# Shaping a nanobody against C. elegans R07B1.6

The target is R07B1.6, an uncharacterized protein from Caenorhabditis elegans. The site considered here combines a patch of beta strands, bearing both hydrophobic and polar side chains, with neighbouring loops and the end of the chain.

Target sequence: MHLFFAHILAVSIVVRITDSCAATSGTTTTTIAPTTCTTCTTDLIGIVTGNDGDMTPTSAITADANGCSVITYTCERTPVVATDVVLITFYSDSQNPTDVGTENGVGTANVVMNCVNGQWVKEGIVINDVECQIIT

Starting nanobody, 118 residues: EVQLVESGGGLVQPGGSLTLSCAASGFTVSSYIMAWYRQAPGKKRELVAAITGRGPKYYMDSVKGRFTISRDNAKNSVYLQMNSLRAEDTAVYYCARPDYDNGGELSWGQGTLVTVSS

The two are predicted to dock like this:
């Protein structure tokens, strides 16, 4: 009876300590960083309001072919007014329009951004704000 | 009262340039979307360019790269620089403050005629 007990205890201790270290290294942080292209949320984009013509865009997050997040902002009245000229402006800093791009359309306009390293990116620029305007 | 006064129209040869001016009174242009429209005889009035209060701009496809809208807040004025003019740019040009909130009601000027002709 006593011989049984001593053998099992020694083996269990070694294995469990190793597993505990691995589990503690389960900060294997692998789950922390490997796909930072899936971590972006709508909260990363501020909606500019209060300016002439401003309205609230809608948004949708989807996945691209690689499983990375893509966000689409859509600027349109509800219901769509086919004669509207619509402008959607994207800013790195909404207080510095020189870092801005725009998309426009008749009735509706969209902007598409990719999640890169935990940030929404359009054509190499980190985007932090969006502004949707009806200009006619 | 809101008033918009266009100027700078005239006769110009194809490939030429004109600068249209719009002097506004009764409101501050930097607080509003400001636009240039044009209307050729027998055609609908069409939006040519717009500038938002924050500075972002719109151009219709046929004028993009040739026309530039700008604003001078100190003069309370809006401009349309028209380069590489074509016969199809011939129209009366109107400065406007669009008001989409009131079903698209606009404040208009009297217009300025641009004629592009050999």
């Amino acid at each position: 009876m006593h011989l049984f007990f001593a053998h099992i205890l020694a083996v269990s201790i070694v294995v469990r300590i190793t597993d505990s270290c691995a589990a503690t290294s389960g900060t294997t942080t692998t789950t922390i960083a490997p796909t930072t292209c899936t971590t972006c949320t709508t909260d990363l984009i501020g909606i500019v309001t209060g300016n002439d013509g401003d309205m609230t865009p809608t948004s949708a997050i989807t996945a691209d072919a690689n499983g990375c997040s893509v966000i689409t902002y859509t600027c349109e009245r509800t219901p769509v007014v086919a004669t509207d000229v619509v402008l959607i402006t994207f800013y790195s800093d909404s207080q510095n329009p020189t870092d801005v791009g725009t998309e426009n359309g008749v009735g509706t306009a969209n902007v598409v951004m990719n999640c890169v390293n935990g940030q929404w990116v359009k054509e190499g620029i980190v985007i932090n704000d969006v502004e949707c305007q009806i200009i006619t | 009262e809101v008033q918009l006064v266009e100027s700078g129209g005239g006769l110009v040869q194809p490939g030429g340039s004109l600068t249209l001016s719009c002097a506004a009174s009764g409101f501050t242009v930097s607080s509003y979307i400001m636009a240039w429209y044009r209307q050729a005889p027998g055609k609908k009035r069409e939006l040519v360019a717009a500038i938002t209060g924050r500075g972002p701009k719109y151009y219709m496809d046929s004028v993009k790269g040739r026309f530039t809208i700008s604003r001078d807040n100190a003069k309370n004025s809006v401009y349309l620089q028209m380069n590489s003019l074509r016969a199809e740019d011939t129209a009366v040009y109107y400065c406007a403050r669009p008001d989409y909130d009131n079903g698209g009601e606009l404040s208009w000027g009297q217009g300025t005629l641009v004629t592009v002709s050999s």

All structures and outcomes here come from computer prediction, not from an assay. Numbering runs sequentially along each chain rather than following an antibody scheme.

At the start, Tyr32 and Ile33 in the binder's first recognition loop, CDR1, meet target Asp52. In CDR2, Thr52, Pro56 and Tyr58 lie on the target's strands, while Arg54 forms a salt bridge with target Glu131. Framework Leu47 and CDR3 Tyr100 reach the target's C-terminal stretch.

## CDR1 and CDR2

What happens when binder Ser31, in CDR1, changes to Arg? The design ranks about the same, and serine stays. Both side chains only graze target Asp52, so the added positive charge finds no salt bridge there.

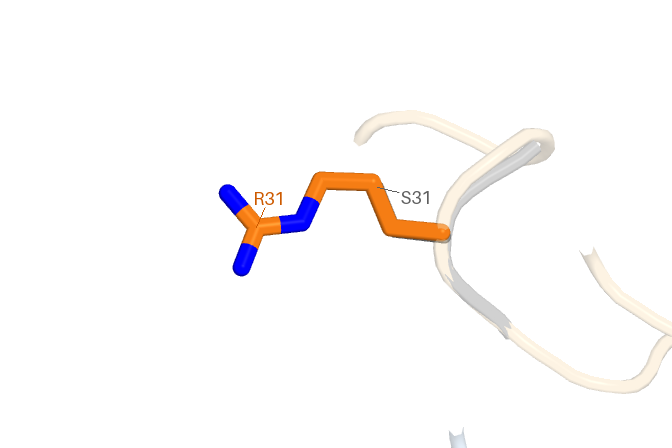
Ser31 to Arg, with the old side chain gray and the new one orange; target residues, blue in these close-ups, are too distant to appear here. In every panel, a dashed line is a polar contact in that particular model; the text counts only contacts that most of the models share.

How does Arg54 to Tyr, in CDR2, fare? Predicted binding is essentially unchanged, so arginine remains. Tyrosine still rests against target Val48 and Asn51, and trades the Glu131 salt bridge and a hydrogen bond to the Ser94 backbone for packing on target Tyr91 and Pro97. The new packing may offset the lost polar contacts.

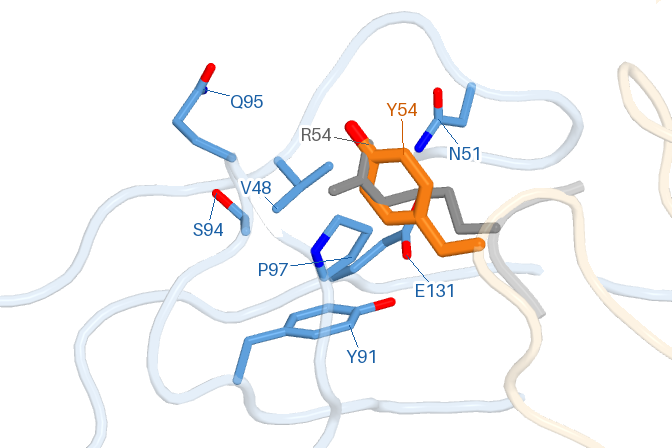
Arg54 to Tyr, among target Val48, Asn51, Tyr91, Ser94, Pro97 and Glu131.

What about Ile33 to Lys, near the acidic target Asp52? The design ranks far worse and is dropped. Isoleucine makes a backbone hydrogen bond to target Asp52 and packs against both it and Ile135, whereas the lysine variant cannot be placed reliably. A flexible, charged chain probably suits this partly hydrophobic spot poorly.

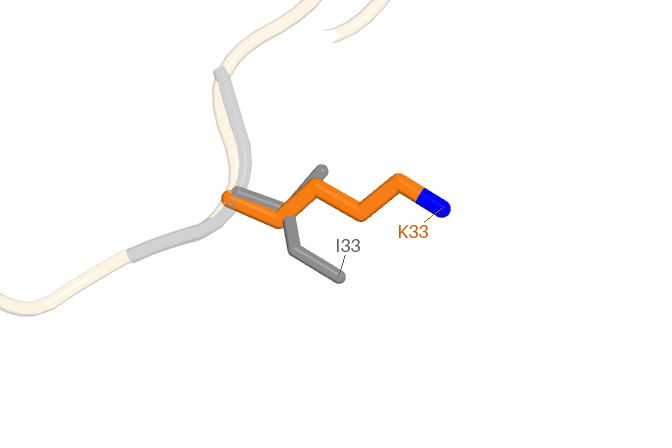
Ile33 to Lys, with the old binder laid onto the new pose and no target residue near enough to draw.

What does Pro56 to Ser do where CDR2 crosses the strands? Predicted binding is stronger, making this the best design so far. Proline simply rests on target Thr89, while serine keeps that contact and hydrogen bonds to target Thr89 and Tyr91. Matching hydroxyl with hydroxyl plausibly outweighs the accompanying loss of contact between binder Tyr32 and target Asp52.

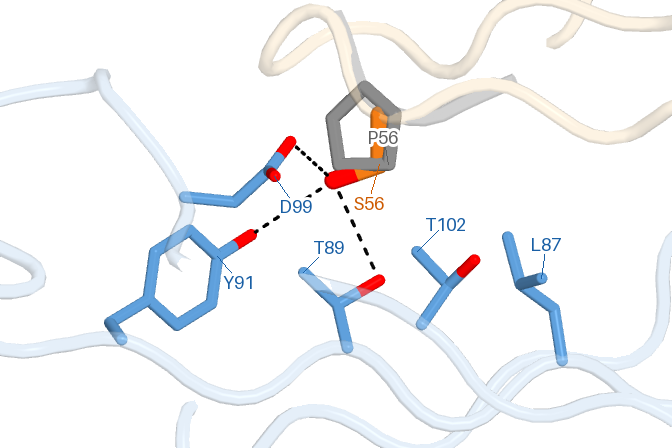
Pro56 to Ser, with target Leu87, Thr89, Tyr91, Asp99 and Thr102.

With Ser56 in place, does Ser31 to Thr matter? The ranking hardly moves, and the substitution is not kept. Some contacts shift elsewhere, but threonine, like serine and arginine, merely brushes target Asp52, which suggests a peripheral position.

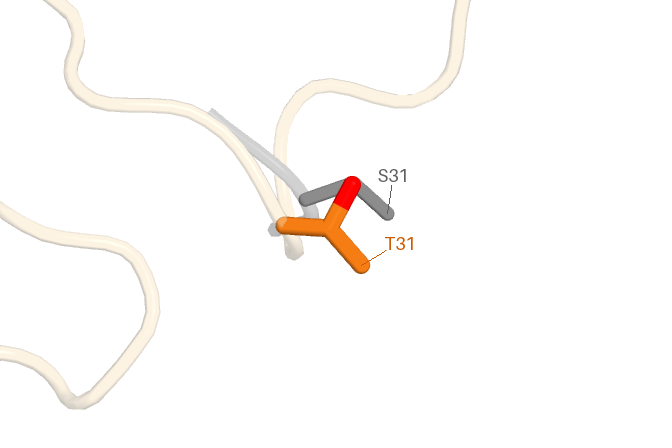
Ser31 to Thr, with no target residue close enough to be shown.

## CDR3 and the target's C-terminus

What follows from Pro98 to His in the binder's CDR3? The design ranks slightly better, and histidine is carried forward. Proline scarcely reaches target Asp52 and Ile135. Histidine packs against target Thr136 and hydrogen bonds to its backbone and to Asp52, so its longer, polar side chain may explain the modest gain. A possible cost is that binder Asp99 now sits near the like charge of target Asp52.

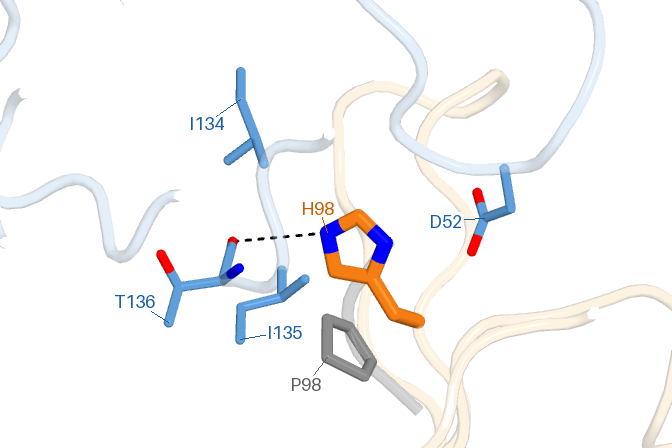
Pro98 to His, beside target Asp52, Ile134, Ile135 and Thr136.

And if nearby binder Tyr100 changes to Val? This is a poorer predicted binder, so tyrosine stays. Either residue makes a backbone hydrogen bond to target Asp52 and lies against target Asp52, Gly53 and Ile134, so these contacts alone do not explain the drop. Valine may cover the surface less fully. In addition, binder Ile33 loses its backbone hydrogen bond to target Asp52, and binder Asp101 gains one while bringing its negative charge close.

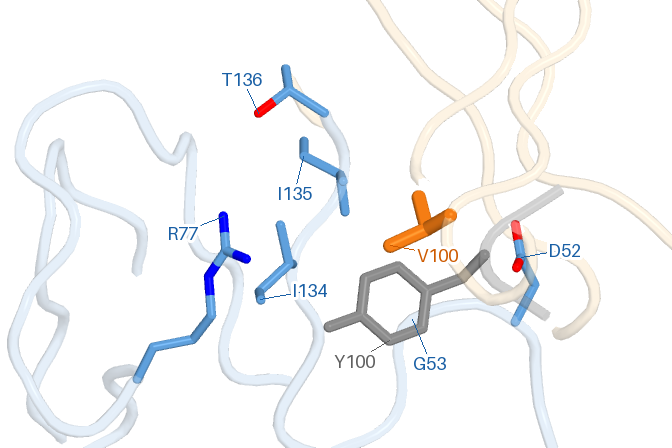
Tyr100 to Val, with target Asp52, Gly53, Arg77 and Ile134 through Thr136.

## Across the strands and their flanking loops

How does a round combining Ile33 to Leu and Arg54 to Phe turn out? It is predicted to bind far worse, and neither substitution is kept. Beforehand, binder Ile33 contacts target Asp52 and Ile135, and Arg54 contacts target Val48, Tyr91 and Ser94. Afterwards there is no trustworthy arrangement to inspect. The earlier lysine result casts suspicion on position 33, but this round cannot separate the two changes.

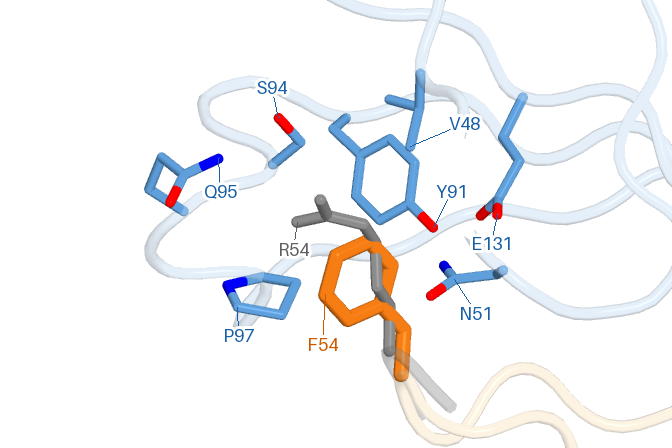
Arg54 to Phe, with target Val48, Asn51, Tyr91, Ser94, Pro97 and Glu131.

What is the effect of Tyr58 to Met in CDR2? Predicted binding is slightly weaker, and tyrosine is retained. Methionine preserves the contacts with target Val85, Asn104 and Ile135 and adds Leu87, but binder Leu47 and His98 lose packing on the target's C-terminal residues. A rigid ring may support this patch a little better than a flexible chain.

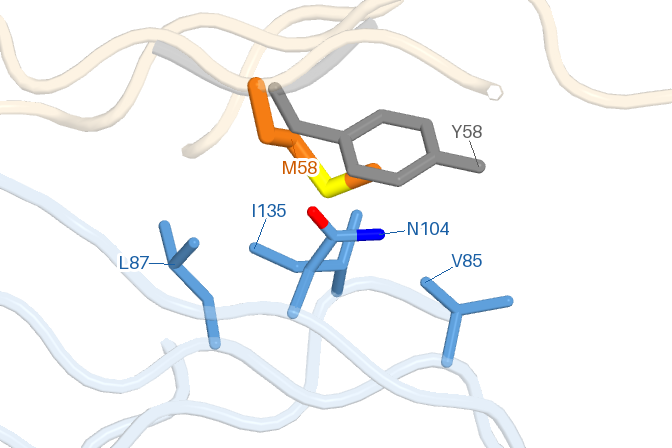
Tyr58 to Met, against target Val85, Leu87, Asn104 and Ile135.

Where does Thr52 to Gln, in the same loop, leave the design? It ranks far worse and is set aside. Binder Thr52 sits against target Gln133, and with glutamine no dependable complex emerges. One inference is that this spot accommodates a short, branched side chain but lacks room for a longer one.

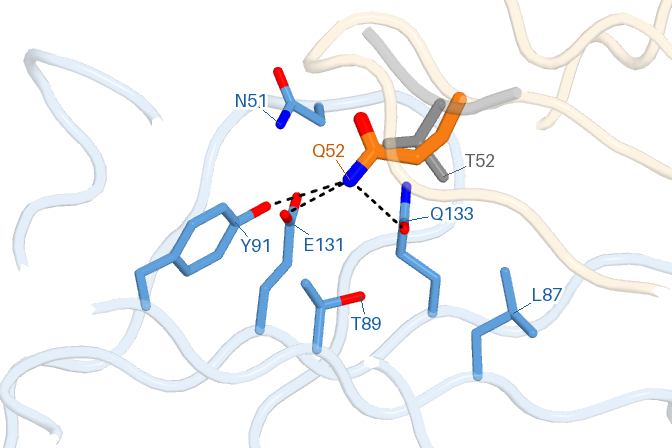
Thr52 to Gln, with target Asn51, Leu87, Thr89, Tyr91, Glu131 and Gln133.

Does binder Lys57 to His make a difference? The variant is predicted to bind worse, so lysine stays. Lysine only skims target Leu87 and Thr102, and histidine does likewise while also brushing target Asp99. Binder Ser56 gains a hydrogen bond to that aspartate, and binder Arg54 loses its packing on target Tyr91. These small shifts offer no clear explanation.

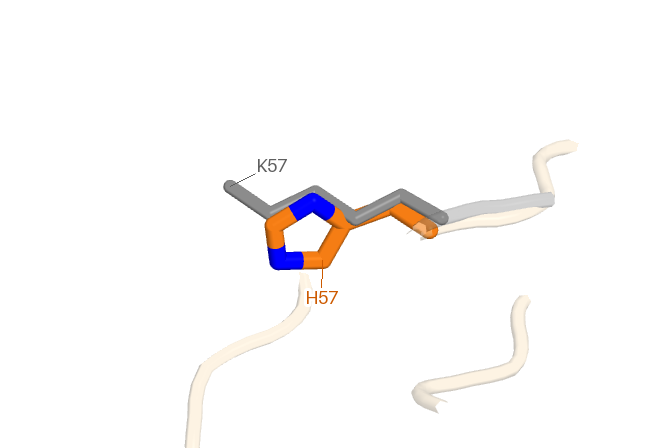
Lys57 to His, with no target residue within drawing distance.

What comes of changing binder Arg54 to Thr? Predicted binding is weaker, and the best design so far stands. Arginine lies along target Val48, Tyr91 and Ser94 and hydrogen bonds to the Ser94 backbone. Threonine hydrogen bonds to target Tyr91 and Glu131 but gives up the packing. Since tyrosine is tolerated here, covering the surface seems to matter more than these polar links.

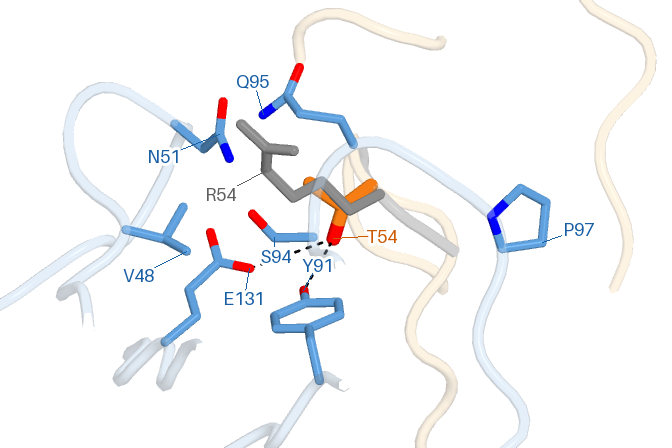
Arg54 to Thr, near target Val48, Tyr91, Ser94, Pro97 and Glu131.

## Around the target's Asp52 loop

How does the binder respond to Gly53 to Ser in CDR2? It becomes a slightly better predicted binder, and Ser53 joins Ser56 and His98. Glycine has no consistent partner, while serine lightly touches target Asn51 and Asp52. Such faint contact explains little, though replacing glycine might also steady the loop.

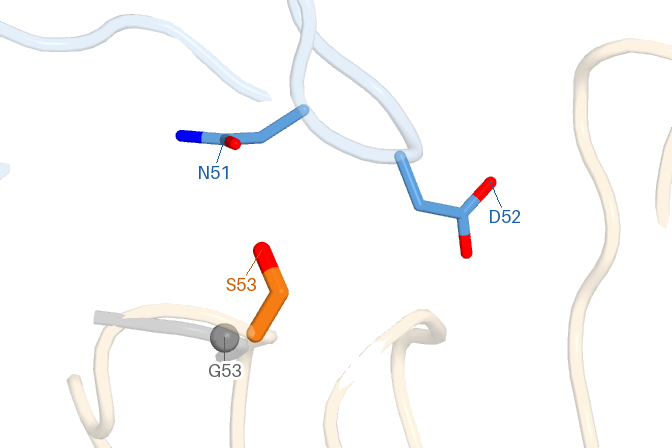
Binder Gly53 to Ser, beside target Asn51 and Asp52.

What if CDR3 His98 changes to Lys? The design ranks worse, so histidine remains. In the best design so far, histidine's contact is packing against target Thr136. Lysine keeps this and adds a hydrogen bond to that residue's backbone, yet binder Ser56 loses both its hydrogen bond and its packing with target Thr89. The cost may therefore arise across the interface from the substitution itself.

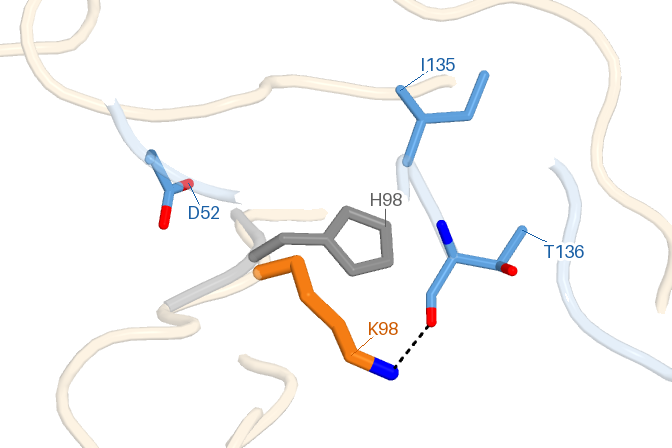
His98 to Lys, with target Asp52, Ile135 and Thr136.

What do Arg54 to Leu in CDR2 and Asp101 to His in CDR3 do together? The design is predicted to bind better, and both are kept. Leucine holds on to target Tyr91 and Pro97 while giving up arginine's contacts with Val48, Asn51 and the Ser94 backbone, and binder Ser53 now settles against target Asn51. His101 packs against target Asp52, which the aspartate hardly reached. A hydrophobic chain on two rings and less negative charge near Asp52 are both plausible benefits, but neither substitution is tested alone.

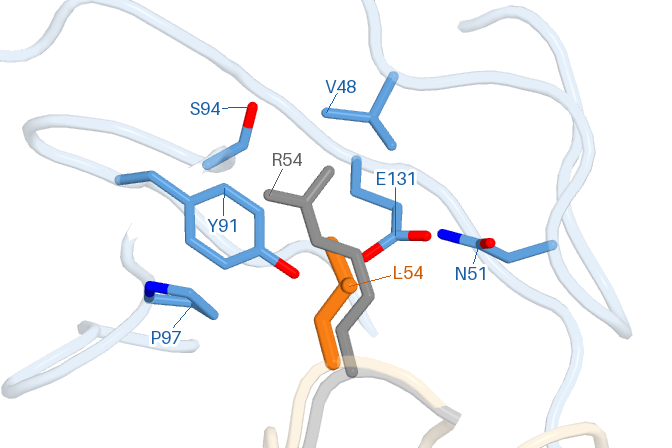
Arg54 to Leu, among target Val48, Asn51, Tyr91, Ser94, Pro97 and Glu131.

## The whole interface

The best design overall carries Gly53 to Ser, Arg54 to Leu, Pro56 to Ser, Pro98 to His and Asp101 to His. It ranks far better than the start, and its interface is modelled with confidence.

Final sequence: EVQLVESGGGLVQPGGSLTLSCAASGFTVSSYIMAWYRQAPGKKRELVAAITSLGSKYYMDSVKGRFTISRDNAKNSVYLQMNSLRAEDTAVYYCARHDYHNGGELSWGQGTLVTVSS

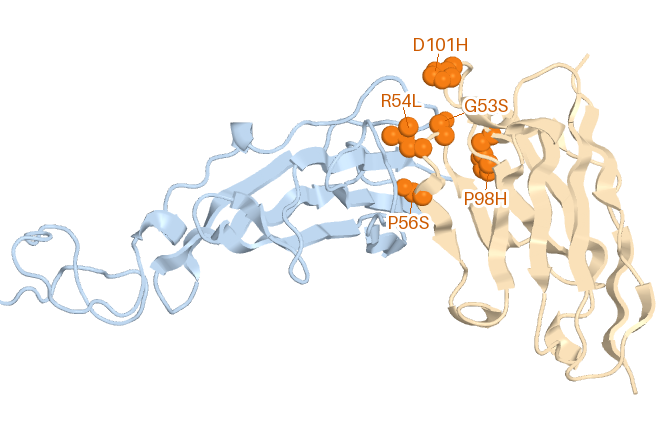
The final complex, with the target pale blue, the binder pale orange and the side chains that differ from the start as orange spheres.

The predictions favor keeping a core of binder Ile33 against target Asp52 and Ile135, compact Thr52 against target Gln133, and Leu47, Tyr58 and Tyr100 over target Val85 and the C-terminal stretch. Around it, they favor a small hydroxyl at binder position 56 for target Thr89 and Tyr91 and, more mildly, serine at 53 and histidine at 98. Position 54 appears to need enough bulk to pack near target Tyr91 and Pro97, with no need for charge, and leucine there is favored together with His101.

They disfavor lysine at binder positions 33 and 98, glutamine at 52, threonine at 54, histidine at 57, valine at 100, the pairing of Leu33 with Phe54 and, slightly, methionine at 58. On this target, a new hydrogen bond tends to improve predicted binding when the main packing contacts survive alongside it.